# Reshaping a minibinder against a streptococcal PcfJ domain protein

The target was a PcfJ domain-containing protein from Streptococcus pyogenes, possibly a single domain of it. Its binding site spanned helices, strands and loops, mixing positively charged side chains with aromatic and small nonpolar ones.

Target sequence: MEKRKFKNRLKSLSKYEQTIGDYCFRAPVDSGELIREGKTLSHCVGSARYTQAHASGKTTIIFIRRKSDSDKPFYTMEYKAGHIVQVRGKHNQSATEEVQKVVDQWLAIVNKNYKHA

Starting minibinder, 75 residues: GPEEVEERQREMVSQIAALTVEIIRREGLPPLSTKEVFLLAIRVLMEFEDEHDPESLDSEDMQIVEQMARRRLRQ

Predicted complex (target, then binder):
Amino acid sequence: MEKRKFKNRLKSLSKYEQTIGDYCFRAPVDSGELIREGKTLSHCVGSARYTQAHASGKTTIIFIRRKSDSDKPFYTMEYKAGHIVQVRGKHNQSATEEVQKVVDQWLAIVNKNYKHA
Amino acid sequence: GPEEVEERQREMVSQIAALTVEIIRREGLPPLSTKEVFLLAIRVLMEFEDEHDPESLDSEDMQIVEQMARRRLRQ
């Protein structure tokens, strides 16, 4: 069955998991969690299109949570091919200046390992 | 695996970004920043992926993505 393929995707996502200041970044544990994130935040990034693209690796969805309240959805980030495609909070709101700062720091960390040919 | 997928996507995005810069220069269009060029290239790749499943962009693919890029530049 395909349970091992899904678990292997999670392992390949560990490099995207970071703690930066008061925020933690982590991957969804399954498609259901991603769907619930989109439903809780009322944004489009939890739709079936994004769950399928994440599962296949065509895009990467990362949750941004407050460290002090990490069970509560806060922002959802889309990363593709070395770039941040979008960052969405409740009601599809764009990142605040503070959240954008930690997203920029996250991107610098993740891209450091890619050093570019 | 997922790492190879990302690497191929970075390569395809770079190809589309280079093409976008060439279109801007060739057609005298308003310039874009490096960040804007790469975001446009990613949007073009995402649109192309909706109907294709590319591992790389051959010459026919590049003709299609060129039209997509030109369309977005004219918006």

In the binder's first helix, Pro2 lay against target Arg9, Glu6 hydrogen-bonded to target Tyr16 and Tyr79, and Arg10 reached target Tyr79 and Asn111. In its second helix, Phe38 and Ile42 rested on target His83, and Met46 on target Lys80. Binder Glu49, Asp50 and Asp53 formed salt bridges with target Lys80, Arg49 and Lys58, respectively.

All structures and effects on binding described here came from computational prediction, not from experiments. Each candidate was made from, and compared with, the template, meaning the best design so far.

## 1. R10L

R10L, in the first helix, was predicted to weaken binding greatly. Binder Arg10 had hydrogen-bonded to target Tyr79 and Asn111 while lying against Ala81 and Tyr114. Leucine is shorter and its side chain cannot form such bonds, which may explain why the candidate had no reliable binding pose.

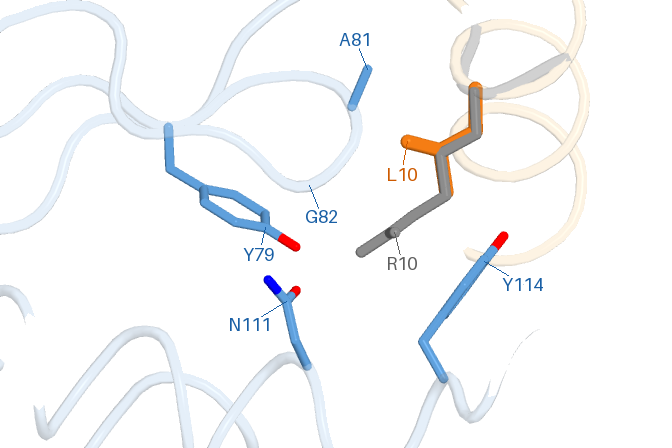
R10L, with the old side chain in gray, the new one in orange, and target residues including Tyr79, Asn111 and Tyr114 in blue. In every panel, a dashed line is a polar contact in that particular model; a bond that most other predictions lack is treated as absent in the text.

## 2. E6R

A large loss of binding was predicted for E6R. Binder Glu6 had hydrogen-bonded to target Tyr16 and Tyr79, whereas the mutant could not be placed with confidence. A positive charge near target Arg9 and Lys15 was a plausible cause.

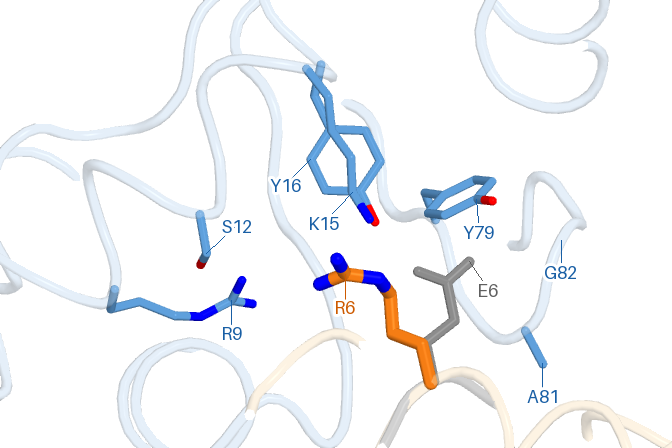
E6R among target Arg9, Lys15, Tyr16 and Tyr79.

## 3. R43K

R43K, in the second helix, left predicted binding about the same and was not kept. Binder Arg43 had only grazed target Val85, and lysine found no steady partner. Elsewhere, binder Glu7 gained a hydrogen bond to target Tyr114, while binder Arg10 lost its bond to target Asn111.

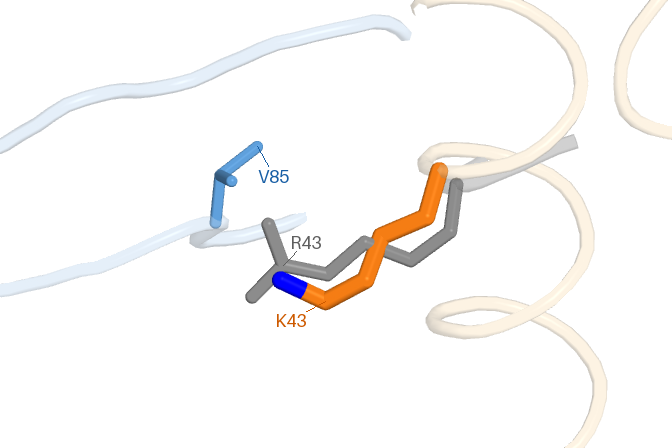
R43K beside target Val85.

## 4. E49Y

The prediction for E49Y was much weaker binding. Glu49, in the binder's second helix, had formed a salt bridge with target Lys80. A bulky, neutral tyrosine cannot supply that charge pairing, and no dependable pose emerged, suggesting that this template relied on the bridge.

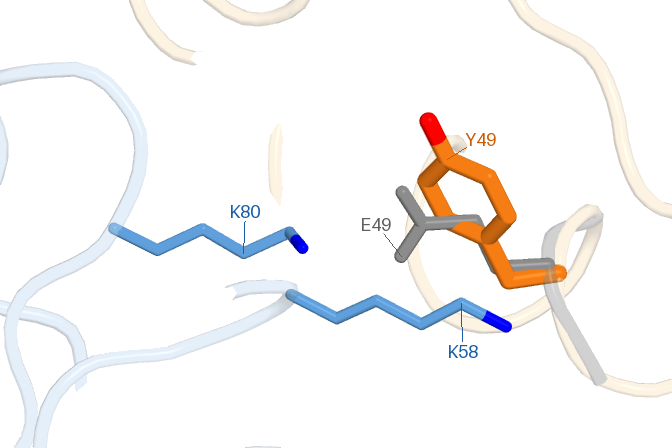
E49Y with target Lys58 and Lys80.

## 5. E3Y

E3Y was predicted to weaken binding sharply. Glu3, early in the binder's first helix, had merely brushed target Lys15, yet the mutant's placement became uncertain. So light a contact does not explain the result, although longer-range charge attraction may have mattered.

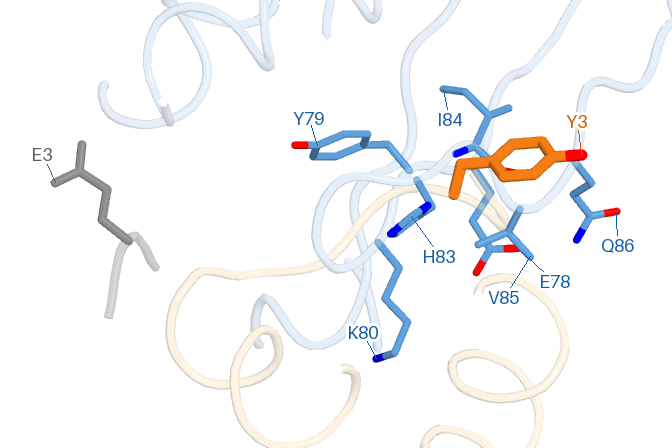
E3Y, shown with target residues including Tyr79, Lys80 and His83.

## 6. R43H

R43H was predicted to strengthen binding, and this candidate became the template. Binder His43 touched target Val85 as lightly as arginine had. Binder Glu7 gained a hydrogen bond to target Tyr114 and binder Arg10 lost its bond to target Asn111, but R43K had produced the same shifts without benefit. The contacts therefore left the gain unexplained.

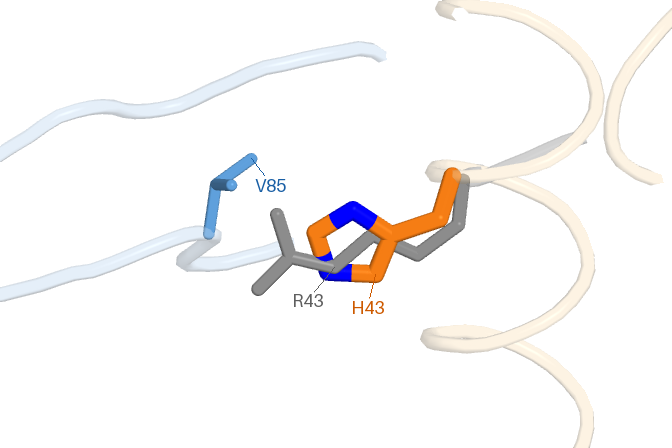
R43H beside target Val85.

## 7. I42V/E49K

Together, I42V/E49K weakened predicted binding severely, leaving no trustworthy pose. Valine shortened the binder side chain that had rested on target His83, and lysine replaced the acidic partner of target Lys80 with a like charge. Repulsion was a reasonable suspect, but neither mutation was tested alone.

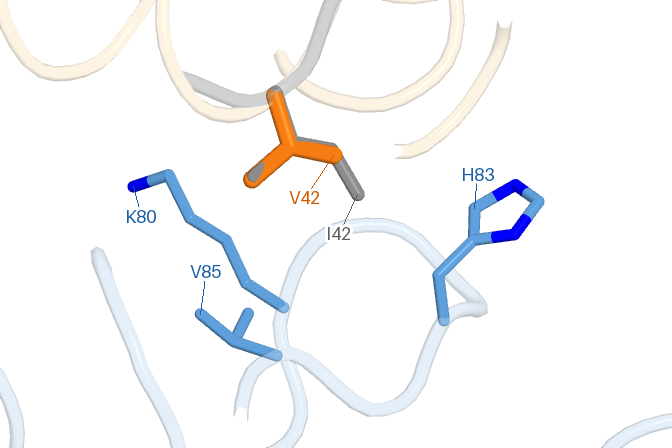
I42V with target Lys80, His83 and Val85.

## 8. M46D

M46D was predicted to strengthen binding greatly, and it joined R43H in the template. Met46, in the binder's second helix, had simply leaned on target Lys80, whereas aspartate formed a salt bridge with it. Binder Pro2 also settled against target Ser56, and binder Ile42 against target Val85. A short acid apparently suited this positively charged patch better than a flexible nonpolar side chain.

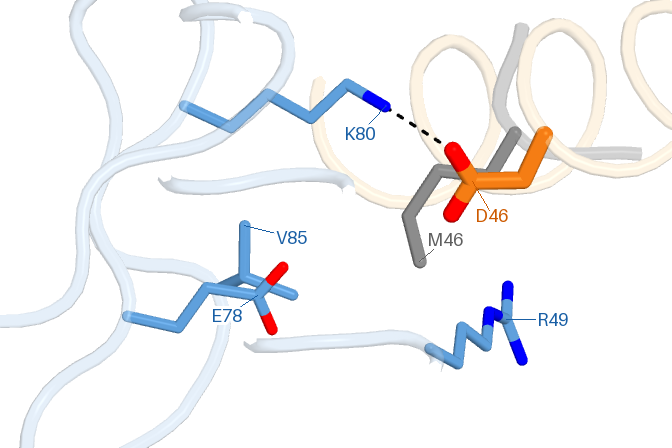
M46D among target Arg49, Glu78, Lys80 and Val85.

## 9. E6D/E7D

Much weaker binding was predicted for E6D/E7D. In the new template, binder Glu6 formed a salt bridge with target Arg9, hydrogen-bonded to Tyr16 and lay against Gly57. Asp6 made only glancing contacts. Binder Asp7 kept the hydrogen bond to target Tyr114 and added a salt bridge to Lys115, but binder Pro2 and Val5 left target Ser56. Since both mutations preserved charge, side-chain reach or aspartate's lower helix propensity probably mattered.

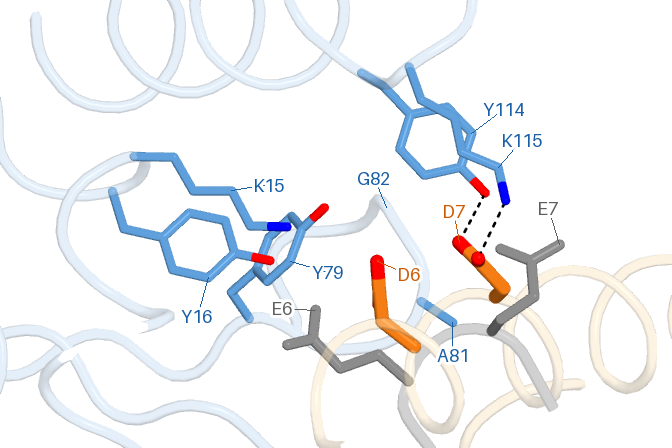
E6D/E7D with target residues including Tyr16, Tyr114 and Lys115.

## 10. V13M/L39A

V13M/L39A was predicted to weaken binding. In the binder's first helix, Met13 kept valine's contact with target Ala81 and also reached His83. In the second, Ala39 gave up leucine's faint contacts with target Ile84 and Val85. Among other shifts, binder Val5 left target Ser56 and binder Glu7 lost its bond to target Tyr114. The effects of the two mutations could not be separated.

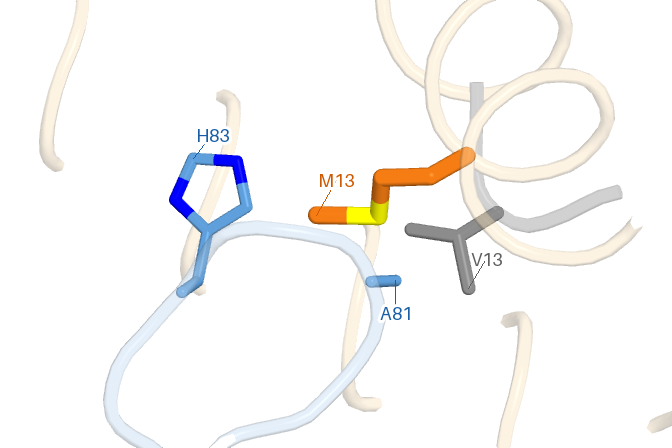
V13M beside target Ala81 and His83.

## 11. Q9W/E49Q

With Q9W/E49Q, predicted binding was essentially unchanged, so the template stayed. Binder Gln9 had rested on target Lys58 and hydrogen-bonded to Lys80, and tryptophan lay against both lysines. Binder Gln49 lost the salt bridge to target Lys80 and only skimmed Lys58. Tryptophan's packing may have offset that loss, or binder Asp46 may have made the bridge dispensable.

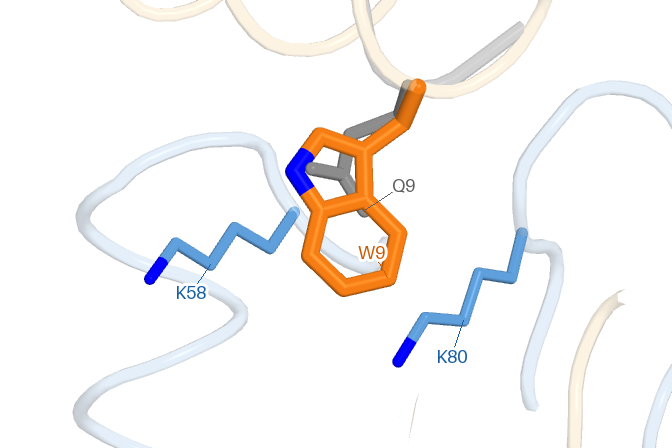
Q9W with target Lys58 and Lys80.

## 12. E6R

On the R43H/M46D template, E6R was predicted to weaken binding greatly. Binder Arg6 gave up glutamate's contacts with target Arg9, Tyr16 and Gly57, instead hydrogen-bonding to Tyr79 and resting on Tyr114. It also sat near the like charge of target Lys15, while binder Pro2 and Val5 lost their hold on target Ser56. The new contacts apparently could not make up for the repulsion and lost packing.

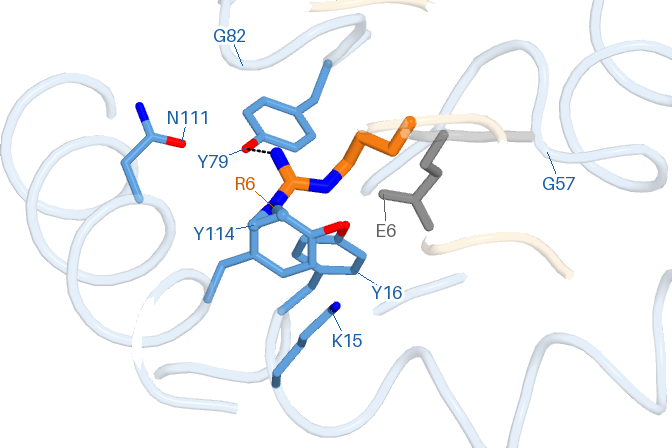
E6R with target residues including Lys15, Tyr79 and Tyr114.

## 13. V13Q/L39D

V13Q/L39D brought a steep fall in predicted binding, with no reliable pose. Binder Val13 had sat on target Ala81, and binder Leu39 at the edge of target Ile84 and Val85. Polar side chains are costly to shield from water against nonpolar surfaces, so either mutation could have contributed.

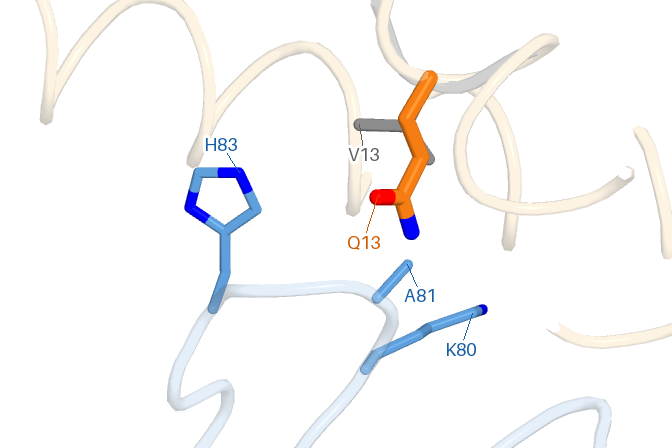
V13Q with target Lys80, Ala81 and His83.

## 14. R10L

Repeated on the current template, R10L was predicted to weaken binding substantially. Binder Leu10 still touched target Ala81 but lost arginine's hydrogen bond to Tyr79 and its packing against Tyr114. Binder Glu7 also let go of target Tyr114. Nonpolar contact alone seemed a poor substitute for arginine's length and polar tip.

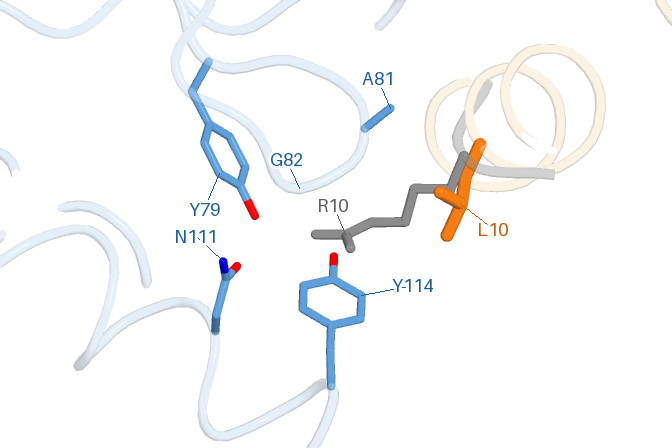
R10L with target residues including Tyr79, Ala81 and Tyr114.

## 15. E6K

Weaker binding was the prediction for E6K. Binder Lys6 exchanged glutamate's contacts for hydrogen bonds to the backbone of target His116 and Ala117, close to the positive charge of Lys15. Binder Glu7 and Arg10 both lost contact with target Tyr114, and Arg10 also lost its bond to target Tyr79. The backbone bonds seemingly did not repay these losses.

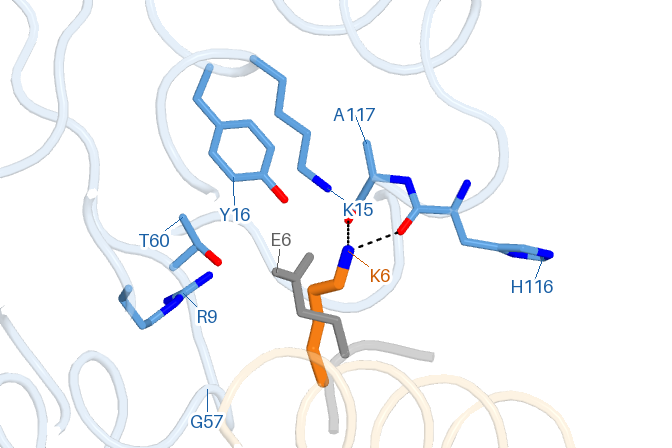
E6K with target residues including Lys15, His116 and Ala117.

## 16. L39I

L39I made no appreciable difference to predicted binding and was not carried forward. Like leucine, binder Ile39 lightly touched target Ile84 and Val85, and it also brushed His83. This peripheral position appeared to tolerate a similarly sized nonpolar side chain.

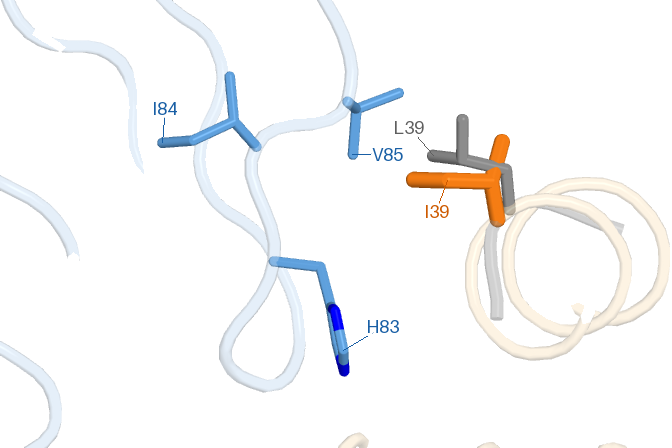
L39I beside target His83, Ile84 and Val85.

## 17. P2F/E49R

P2F/E49R was predicted to weaken binding severely, and the binder could not be confidently positioned. Phenylalanine replaced the compact proline that had fitted against target Arg9 and Ser56, while arginine reversed the charge facing target Lys80. Crowding, repulsion or both could have been responsible.

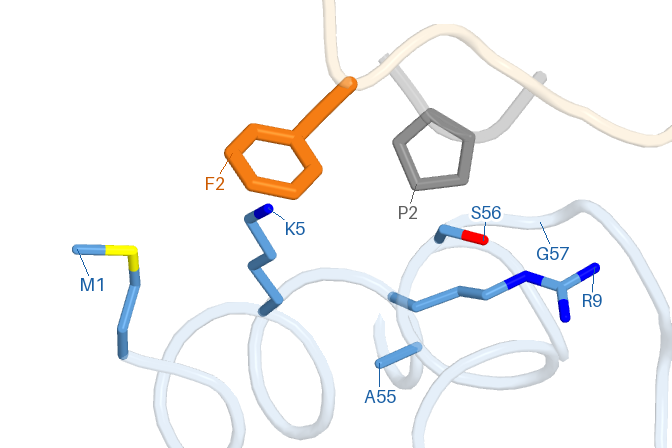
P2F with target residues including Arg9, Ala55 and Ser56.

## 18. E6L

For E6L, predicted binding weakened greatly. Binder Leu6 rested on target Tyr114 in place of glutamate's contacts with Arg9, Tyr16 and Gly57. Binder Gln9 gained a hydrogen bond to the backbone of target Lys58, and binder Asp50 a salt bridge with target Arg49, but these did not compensate. Position 6 seemed to need polar interactions.

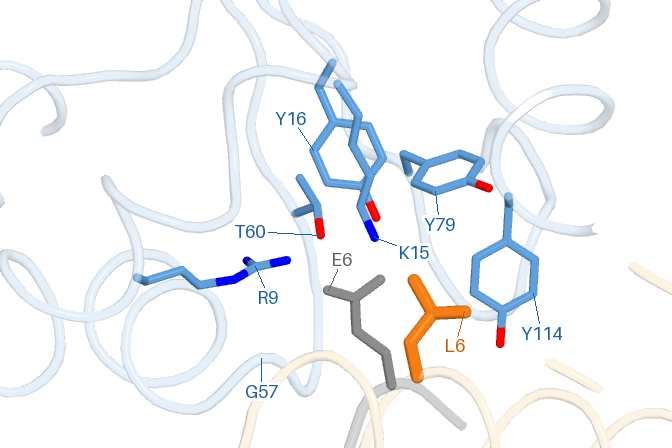
E6L with target residues including Arg9, Tyr16 and Tyr114.

## 19. E6R/Q9E

E6R/Q9E was predicted to strengthen binding, and the candidate became the template. Binder Arg6 gave up glutamate's contacts, hydrogen-bonded to the backbone of target His116 and Ala117, and lay against Ala117, despite the nearby like charges of target Arg9 and Lys15. Binder Glu9 stayed against target Lys58 and replaced glutamine's hydrogen bond to Lys80 with a salt bridge. Binder Arg10 moved from target Tyr79 and Tyr114 to His116, and binder Glu7 lost its bond to target Tyr114.

E6R alone had fared far worse on the same template, so adding Q9E reversed its predicted effect. The added acid may have anchored the helix and offset some of the positive charge. Q9E was never tested alone, so whether Arg6 helped or was merely tolerated remained open.

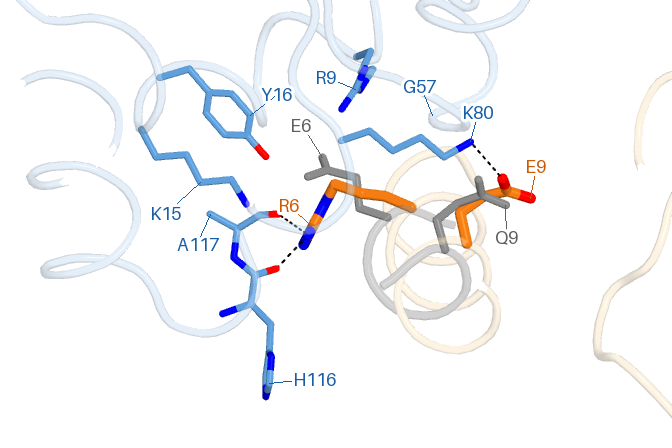
E6R/Q9E with target residues including Arg9, Lys15, Lys80, His116 and Ala117.

## The resulting design

The best design was candidate 19, carrying E6R/Q9E/R43H/M46D. It was predicted to bind far more strongly than the starting minibinder, through a confidently modelled interface.

Final sequence: GPEEVREREREMVSQIAALTVEIIRREGLPPLSTKEVFLLAIHVLDEFEDEHDPESLDSEDMQIVEQMARRRLRQ

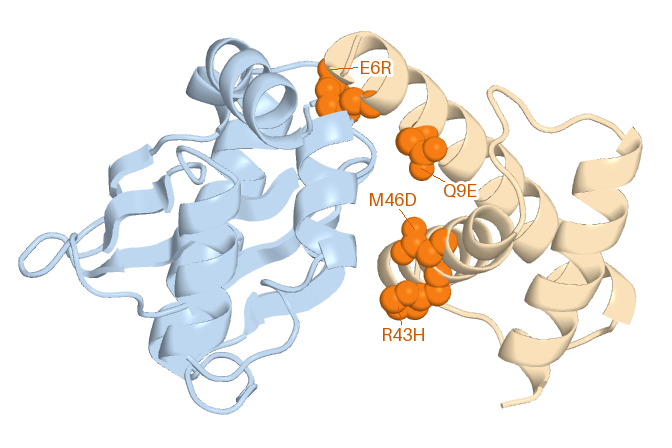
The final complex, with the target in pale blue, the binder in pale orange and the mutated side chains as orange spheres.

## What this target wants from a binder

The predictions favored acidic side chains facing the target's basic residues. The clearest case was binder Asp46, which in the final design bridged to target Arg49 and Lys80 despite nearby Glu78. Binder Glu9 also paired with target Lys80, binder Glu3 with target Lys15, and binder Asp53 with target Lys58.

Around these charges, the favored design kept nonpolar packing: binder Pro2 and Val5 against target Ser56, Val13 against target Ala81, Phe38 against target His83, and Ile42 against target Lys80 and Val85. The predictions preferred arginine to leucine at binder position 10, accepted leucine or isoleucine at 39, and favored histidine at 43 for unclear reasons. Position 6 did best with glutamate when position 9 was glutamine, and arginine there was favored only alongside Glu9.

The predictions argued against leucine or a lone positive substitution at binder position 6, and against tyrosine at 3 or 49. Positive charge at 49, shorter acids at 6 and 7, and polar residues at 13 and 39 also looked unfavorable, although that evidence came only from paired mutations.